A methionine set in a loop marks the binding site on the target, a bacterial DUF559 domain-containing protein. Around it lie leucines, charged helical residues and the end of the chain. The binder is a 69-residue minibinder that meets this surface with a β-sheet. All structures and outcomes here come from comparing computed models of the complex, and none is measured.

Target sequence: MRQVMPEAEARLWHRLRDRRLMGHKFRRQHSIGAYVADFACVAARLVIELDGSQHARAEAADARRTAVLNGEGWTVLRFWNGRVLTDMDNVLRDILAHLPAE

Starting binder: RDIKVTLLKSSKIDNLTFYLFRVSRPGKKPFKVYLIVNGNGTIYLKSKVSLDEEVQEEIKKAYKELEKQ

This is the structural model for those sequences.
Amino acid sequence: MRQVMPEAEARLWHRLRDRRLMGHKFRRQHSIGAYVADFACVAARLVIELDGSQHARAEAADARRTAVLNGEGWTVLRFWNGRVLTDMDNVLRDILAHLPAE
Amino acid sequence: RDIKVTLLKSSKIDNLTFYLFRVSRPGKKPFKVYLIVNGNGTIYLKSKVSLDEEVQEEIKKAYKELEKQ
Repeated sequence: MRQVMPEAEARLWHRLRDRRLMGHKFRRQHSIGAYVADFACVAARLVIELDGSQHARAEAADARRTAVLNGEGWTVLRFWNGRVLTDMDNVLRDILAHLPAE
Repeated sequence: RDIKVTLLKSSKIDNLTFYLFRVSRPGKKPFKVYLIVNGNGTIYLKSKVSLDEEVQEEIKKAYKELEKQ
């Protein structure tokens, strides 16, 4: 049995930490109300969530979580762990597309 | 001669290279644009303002000059 969530999170964090993505500050395990986001860029109000395919939640629960975060002014991006593990370039481009050019 | 493109910042992550350019032209407010190049040379532009063809070509020209250096 393999634990995929820690690996995908670790790989993405390695690229986001220390302002590595064009100077944007990301935080891990950031609390927003009752929720803890996998990653957040507070200045851009961007949340990033990593989802495991074997443990995907009911679509309704994901929609409610996203709606609450959207209501508090956050944009939510979700990536399957598989994309992070196999196509990091695409993930980074998608993230940057939601960050201000400042 | 009228469009100036200035590199503000660049970084490289894996096979992606990111550039932040400032674009200015007389009589218009300067703006910033990202240029992203992947490992196979595909170019992506990200900007809040619409980029006409002339501006896009000047940005790509600026990138190509950096690549030569």

Every mutation is in the binder. Each variant is built on and compared with the current lead, initially the starting binder.

## Variant 1

Mutating phenylalanine 18 to tyrosine and isoleucine 36 to glutamate is predicted to destabilize the complex greatly. In the lead, Phe18 on strand 2 rests on target Leu21, Met22 and Leu96, while Ile36 on strand 3 meets target Arg93 and Leu96. The variant has no reliable placement. A hydroxyl and a charge may be costly on this nonpolar patch.

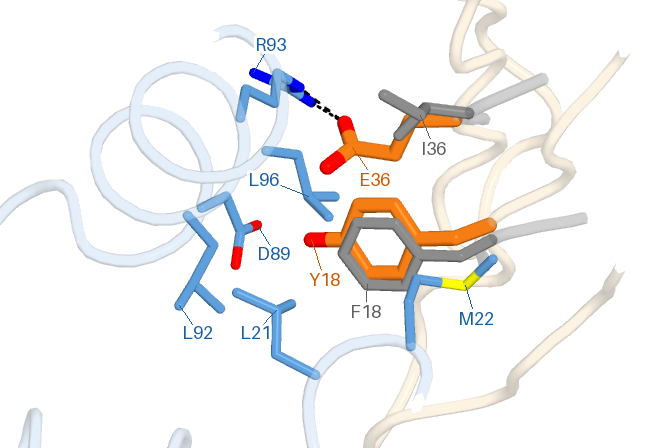
Phenylalanine 18 to tyrosine and isoleucine 36 to glutamate near target Met22, Arg93 and Leu96, with old side chains gray, new ones orange and target residues blue. Only one of the repeated predictions is pictured each time, with dashes for its possible hydrogen bonds; some don't hold up in repeat predictions, and the text doesn't count them.

## Variant 2

With lysine 9 to isoleucine, leucine 16 to tyrosine and lysine 32 to phenylalanine, predicted affinity is far lower. The lead's Lys9 (strand 1) lies against target Met22, Leu16 (strand 2) against target Asp89, Leu92 and Arg93, and Lys32 (strand 3) against target Ala101. The variant's position is uncertain, but adding hydrophobic or aromatic groups evidently need not help.

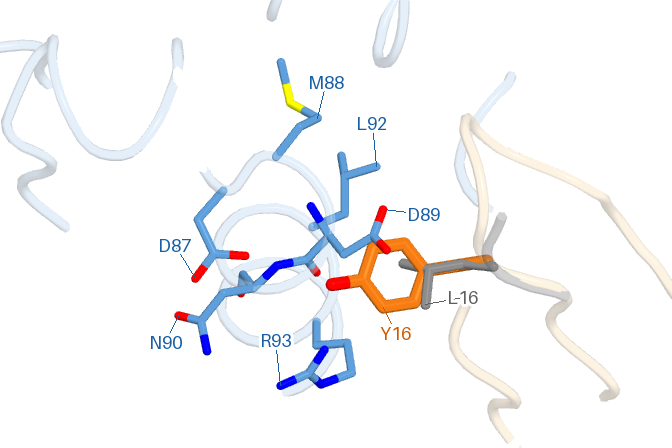
Leucine 16 to tyrosine, overlaid on the earlier pose, near target Asp89, Leu92 and Arg93.

## Variant 3

Isoleucine 13 to methionine, leucine 16 to threonine and tyrosine 34 to tryptophan are together predicted to impair binding severely. Ile13 on strand 1 originally contacts target Arg15, Leu21 and Leu92. Tyr34 on strand 3 packs against target Met22, Leu96 and Ala101 and hydrogen-bonds to target His24 and the Pro100 backbone. No dependable arrangement emerges, possibly because tryptophan cannot reproduce those bonds.

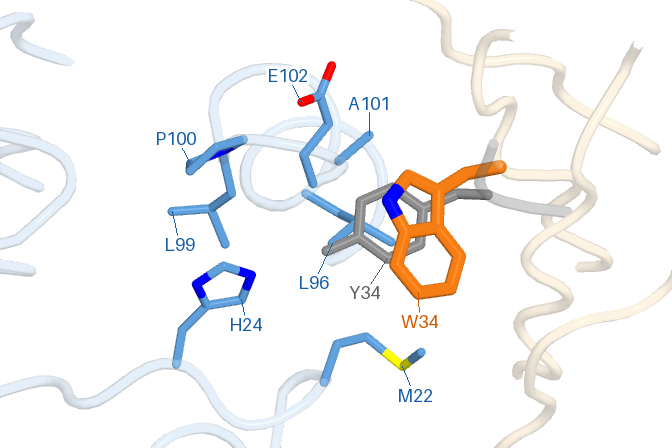
Tyrosine 34 to tryptophan near target Met22, His24 and Pro100.

## Variant 4

A variant carrying isoleucine 13 to methionine, phenylalanine 18 to tyrosine and leucine 20 to isoleucine is predicted to bind much more weakly. Leu20 on strand 2 only grazes target Met22 and Ala101, whereas Ile13 and Phe18 share target Leu21. Disturbing that pair may matter more, though the new contacts are unresolved.

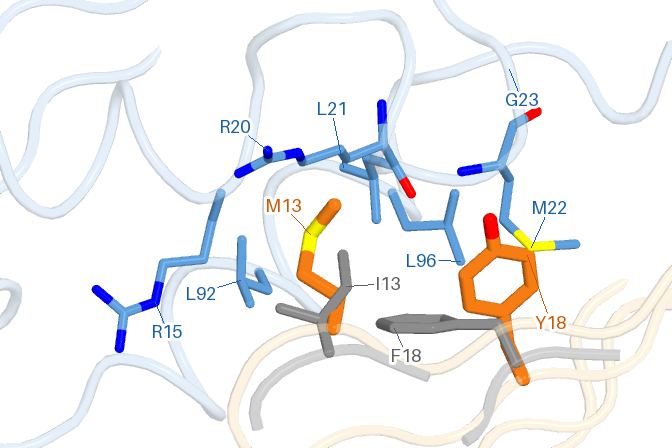
Isoleucine 13 to methionine and phenylalanine 18 to tyrosine, overlaid on the earlier pose, near target Leu21, Met22 and Leu92.

## Variant 5

Combining serine 10 to threonine, isoleucine 13 to valine and phenylalanine 18 to leucine is predicted to be strongly deleterious. Ser10 on strand 1 merely brushes target Met22. Shrinking the other two side chains at once could leave the target's leucines poorly covered, but the variant docks too uncertainly to tell.

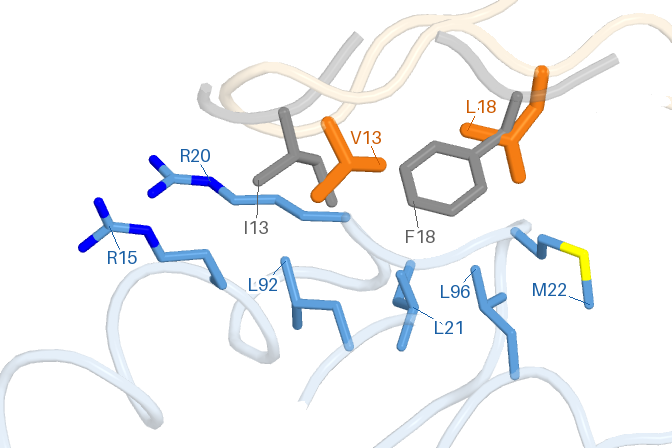
Isoleucine 13 to valine and phenylalanine 18 to leucine near target Leu21, Met22 and Leu96.

## Variant 6

Predicted affinity is far lower after mutating lysine 9 to alanine, isoleucine 13 to valine and phenylalanine 18 to isoleucine. All three remove carbon from side chains that cover target Leu21 or Met22. The cumulative loss may explain why no clear binding mode appears.

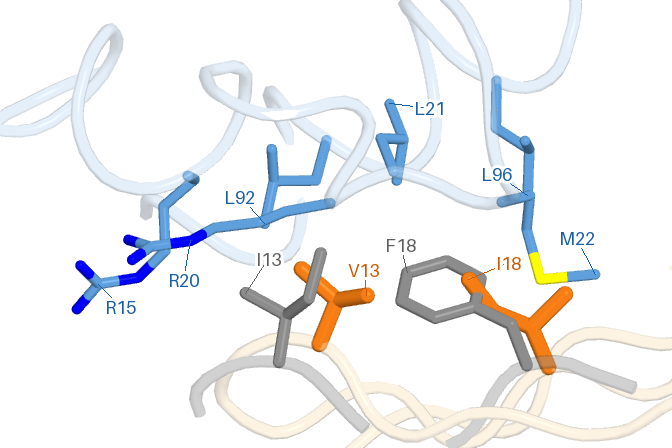
Isoleucine 13 to valine and phenylalanine 18 to isoleucine near target Leu21, Met22 and Leu92.

## Variant 7

Leucine 16 to glutamine, phenylalanine 18 to leucine and lysine 32 to glycine are predicted to destabilize the complex severely. The variant cannot be positioned with confidence. Glutamine brings a polar group to the spot facing target Leu92, while glycine removes the side chain that meets target Ala101 and tends to weaken strands.

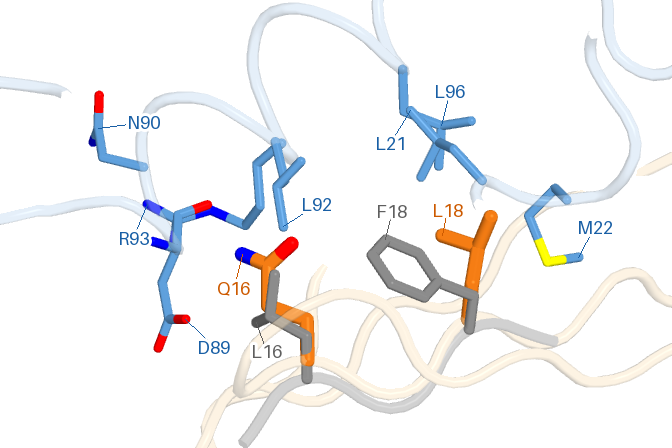
Phenylalanine 18 to leucine and leucine 16 to glutamine, overlaid on the earlier pose, near target Met22, Leu92 and Leu96.

## Variant 8

The set of lysine 9 to tyrosine, leucine 20 to phenylalanine and tyrosine 34 to leucine is predicted to impair binding greatly. The new rings could crowd target Met22, and leucine lacks Tyr34's means of bonding to target His24 and Pro100. Without a trustworthy model, these remain possibilities.

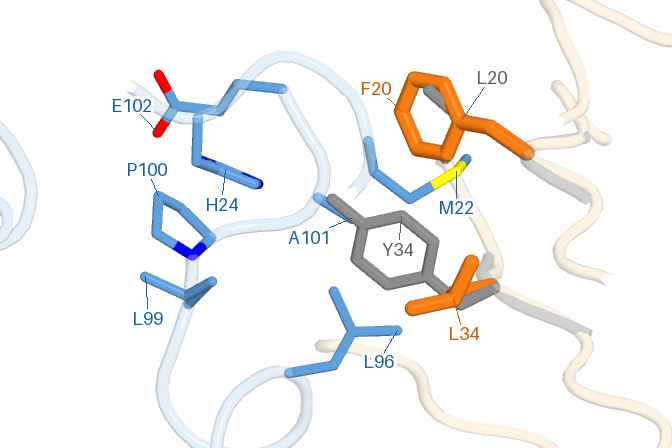
Tyrosine 34 to leucine and leucine 20 to phenylalanine, overlaid on the earlier pose, near target Met22, His24 and Ala101.

## Variant 9

With aspartate 14 to glutamate and leucine 16 to phenylalanine, the design is predicted to bind far more weakly. In the lead, the loop residue Asp14 forms a salt bridge with target Arg15 while lying near the similarly charged target Asp89. The variant's interface is undefined. A longer acid might upset this balance, or the ring might fit poorly against the helix.

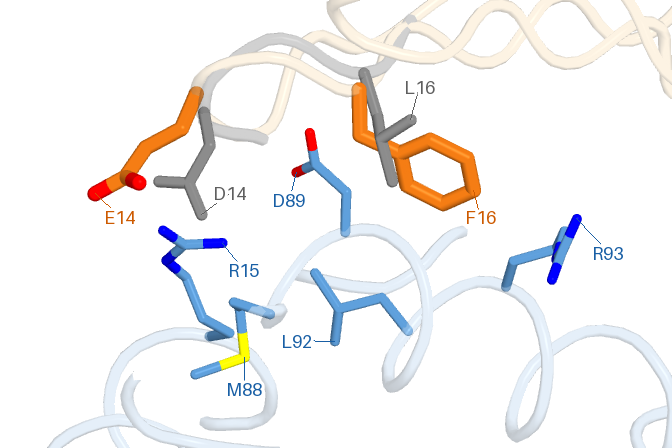
Aspartate 14 to glutamate and leucine 16 to phenylalanine near target Arg15, Asp89 and Leu92.

## Variant 10

Leucine 16 to arginine with phenylalanine 18 to tryptophan is predicted to be highly deleterious. Both enlarge strand 2 side chains that already reach the target, and arginine adds positive charge near target Arg93. Crowding or repulsion could account for the lack of a settled complex.

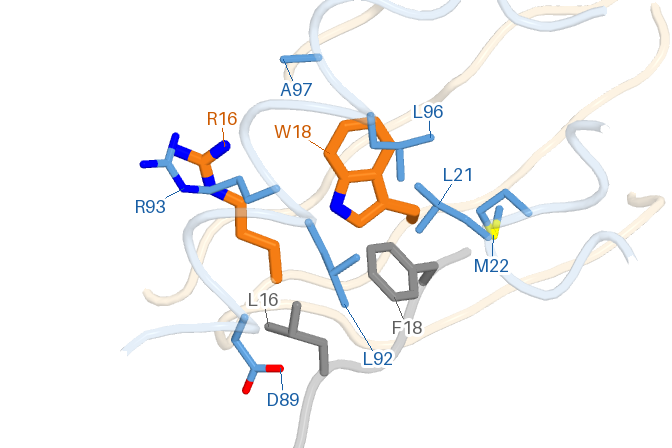
Phenylalanine 18 to tryptophan and leucine 16 to arginine near target Met22, Arg93 and Leu96.

## Variant 11

Phenylalanine 18 to isoleucine and asparagine 38 to glutamine are predicted to improve binding. Ile18 keeps target Met22 and Leu96 but gives up Leu21. On strand 3, Asn38 has no persistent contact, whereas the longer Gln38 hydrogen-bonds to target Asn90 and Arg93. Binder Asn15 also gains hydrogen bonds to target Asp89, including a backbone one, and binder Tyr44 bonds to target Arg93.

This polar network plausibly contributes, although neither mutation is tested alone. Ile18 also occurs in variant 6, so its companions evidently matter. This variant becomes the current lead.

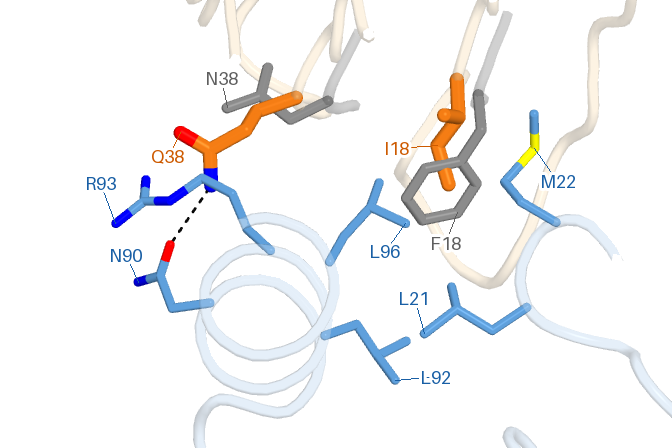
Phenylalanine 18 to isoleucine and asparagine 38 to glutamine near target Met22, Asn90, Arg93 and Leu96.

## Variant 12

Predicted affinity is higher with isoleucine 36 to valine, threonine 42 to glutamate and lysine 46 to tyrosine. On strand 4, Lys46 packs only against target Ala97. Tyr46 keeps that contact and both packs against and hydrogen-bonds to target Arg93, while binder Tyr44 loses its bond to that arginine. Val36 retreats to a light touch on target Arg93 and Leu96, and position 42 has no steady contact before or after.

A tyrosine may suit the arginine's surroundings better than a second positive charge, but the credit cannot be divided. All three mutations enter the current lead.

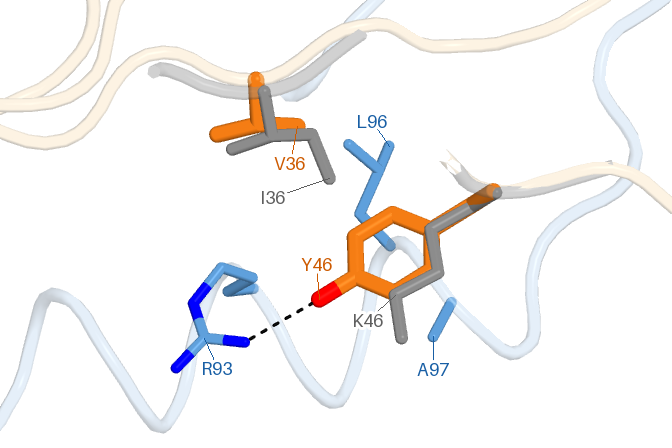
Lysine 46 to tyrosine and isoleucine 36 to valine near target Arg93, Leu96 and Ala97.

## Variant 13

Asparagine 15 to lysine with lysine 32 to arginine is predicted to be neutral. Lys15 retains the backbone hydrogen bond to target Asp89 and trades the other bond for packing. Arg32 keeps target Ala101 but loses Glu102, which Lys32 reaches in the current lead, and binder Val36 settles against target Arg93. These shifts may offset one another, and the lead is unchanged.

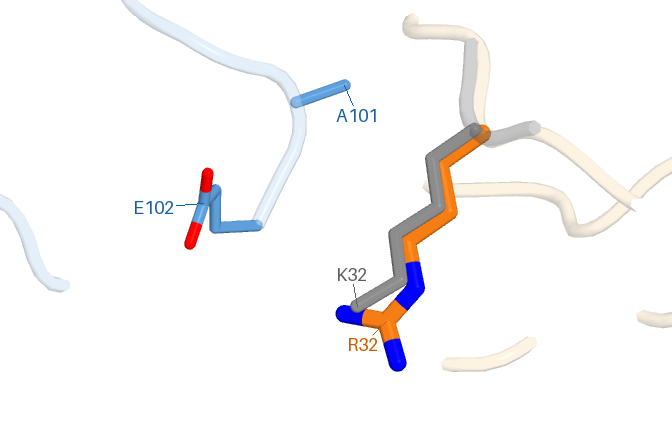
Lysine 32 to arginine near target Ala101 and Glu102.

## Variant 14

Mutating lysine 32 to proline and tyrosine 44 to glutamate is predicted to destabilize the complex greatly. Proline can disrupt strand pairing, and glutamate removes the strand 4 ring that rests on target Arg93. Despite the opposite charge now offered to that arginine, no convincing placement results.

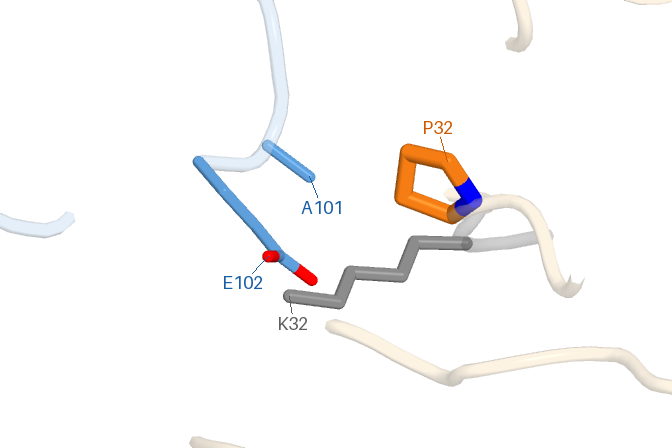
Lysine 32 to proline near target Ala101 and Glu102.

## Variant 15

Isoleucine 13 to valine, valine 33 to threonine and tyrosine 44 to isoleucine are predicted to impair binding markedly. Val13 keeps target Arg15 and Leu92 and adds Leu21, position 33 still skims target Ala101, and Ile44 still meets target Arg93. Binder Asp14 gains packing with target Met88 and Asp89, as does binder Val36 with target Arg93.

However, the hydrogen bonds from binder Gln38 to target Asn90 and from binder Tyr46 to target Arg93 disappear. The extra packing apparently fails to compensate, and Tyr44 may help organize this network.

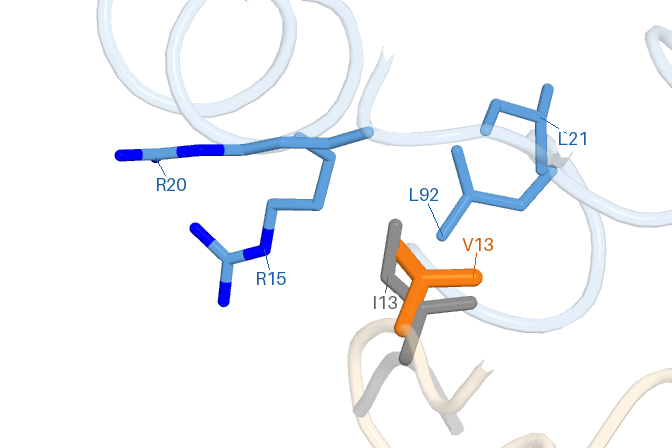
Isoleucine 13 to valine near target Arg15, Leu21 and Leu92.

## Variant 16

Predicted affinity is essentially unchanged by proline 26 to lysine and lysine 32 to arginine. Loop position 26 makes no lasting contact either way, and Arg32 again keeps target Ala101 while losing Glu102. That contact therefore seems dispensable. The lead stays the same.

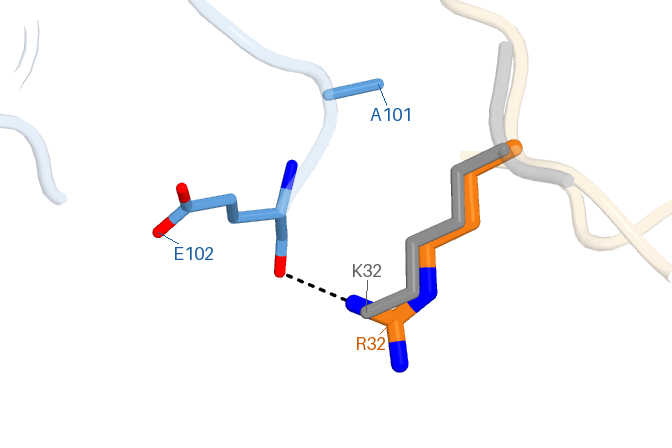
Lysine 32 to arginine beside target Ala101 and Glu102.

## Variant 17

A design with lysine 9 to leucine, leucine 16 to valine and tyrosine 34 to asparagine is predicted to bind much more weakly. In the lead, Lys9 meets target Met22, Leu16 meets target Asp89, and Tyr34 spans target Met22, His24, Leu96, Pro100 and Ala101. Asparagine can hydrogen-bond but is probably too short to replace that ring, though the variant's contacts cannot be assigned.

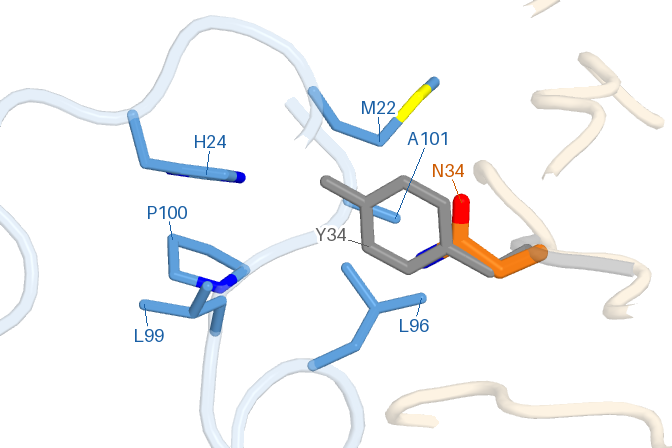
Tyrosine 34 to asparagine, overlaid on the earlier pose, near target Met22, His24 and Pro100.

## The final design

Variant 12 is the best overall, with a confidently modelled interface and far higher predicted affinity than the starting binder. It carries Ile18, Val36, Gln38, Glu42 and Tyr46.

Final binder: RDIKVTLLKSSKIDNLTIYLFRVSRPGKKPFKVYLVVQGNGEIYLYSKVSLDEEVQEEIKKAYKELEKQ

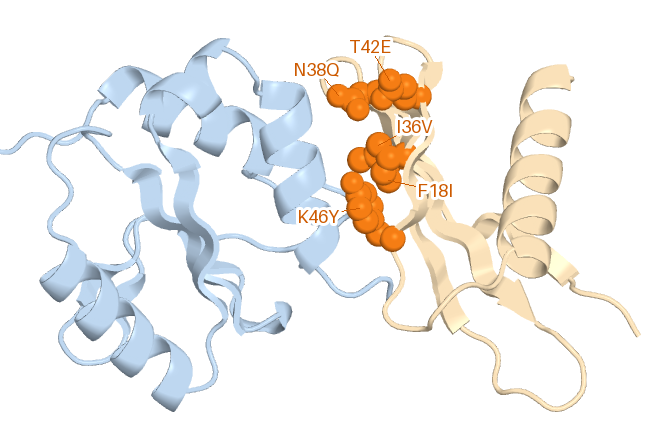
The final complex, with the target pale blue, the binder pale orange and side chains that differ from the start as orange spheres.

## What the target wants

The predictions favor a hydrophobic center with polar anchors on either side. Binder Ile18 covers target Met22 and Leu96, supported by Lys9 on the methionine and Ile13 on target Arg15 and Leu92. Binder Tyr34 combines packing with hydrogen bonds to target His24 and Pro100. Beside it, binder Leu20 and either lysine or arginine at 32 meet target Ala101.

Along the helices, the models favor binder Asp14 opposite target Arg15, Asn15 or Lys15 with Leu16 against target Asp89, and Gln38 reaching target Asn90 and Arg93. Tyrosines at binder positions 44 and 46 pack against that same arginine, with Tyr46 also hydrogen-bonding to it.

The predictions argue against replacing binder Ile13, Leu16, Tyr34 or Tyr44, enlarging position 18, or placing glycine or proline at 32. Each of these changes is tested only alongside others, so the cautions rest on combinations.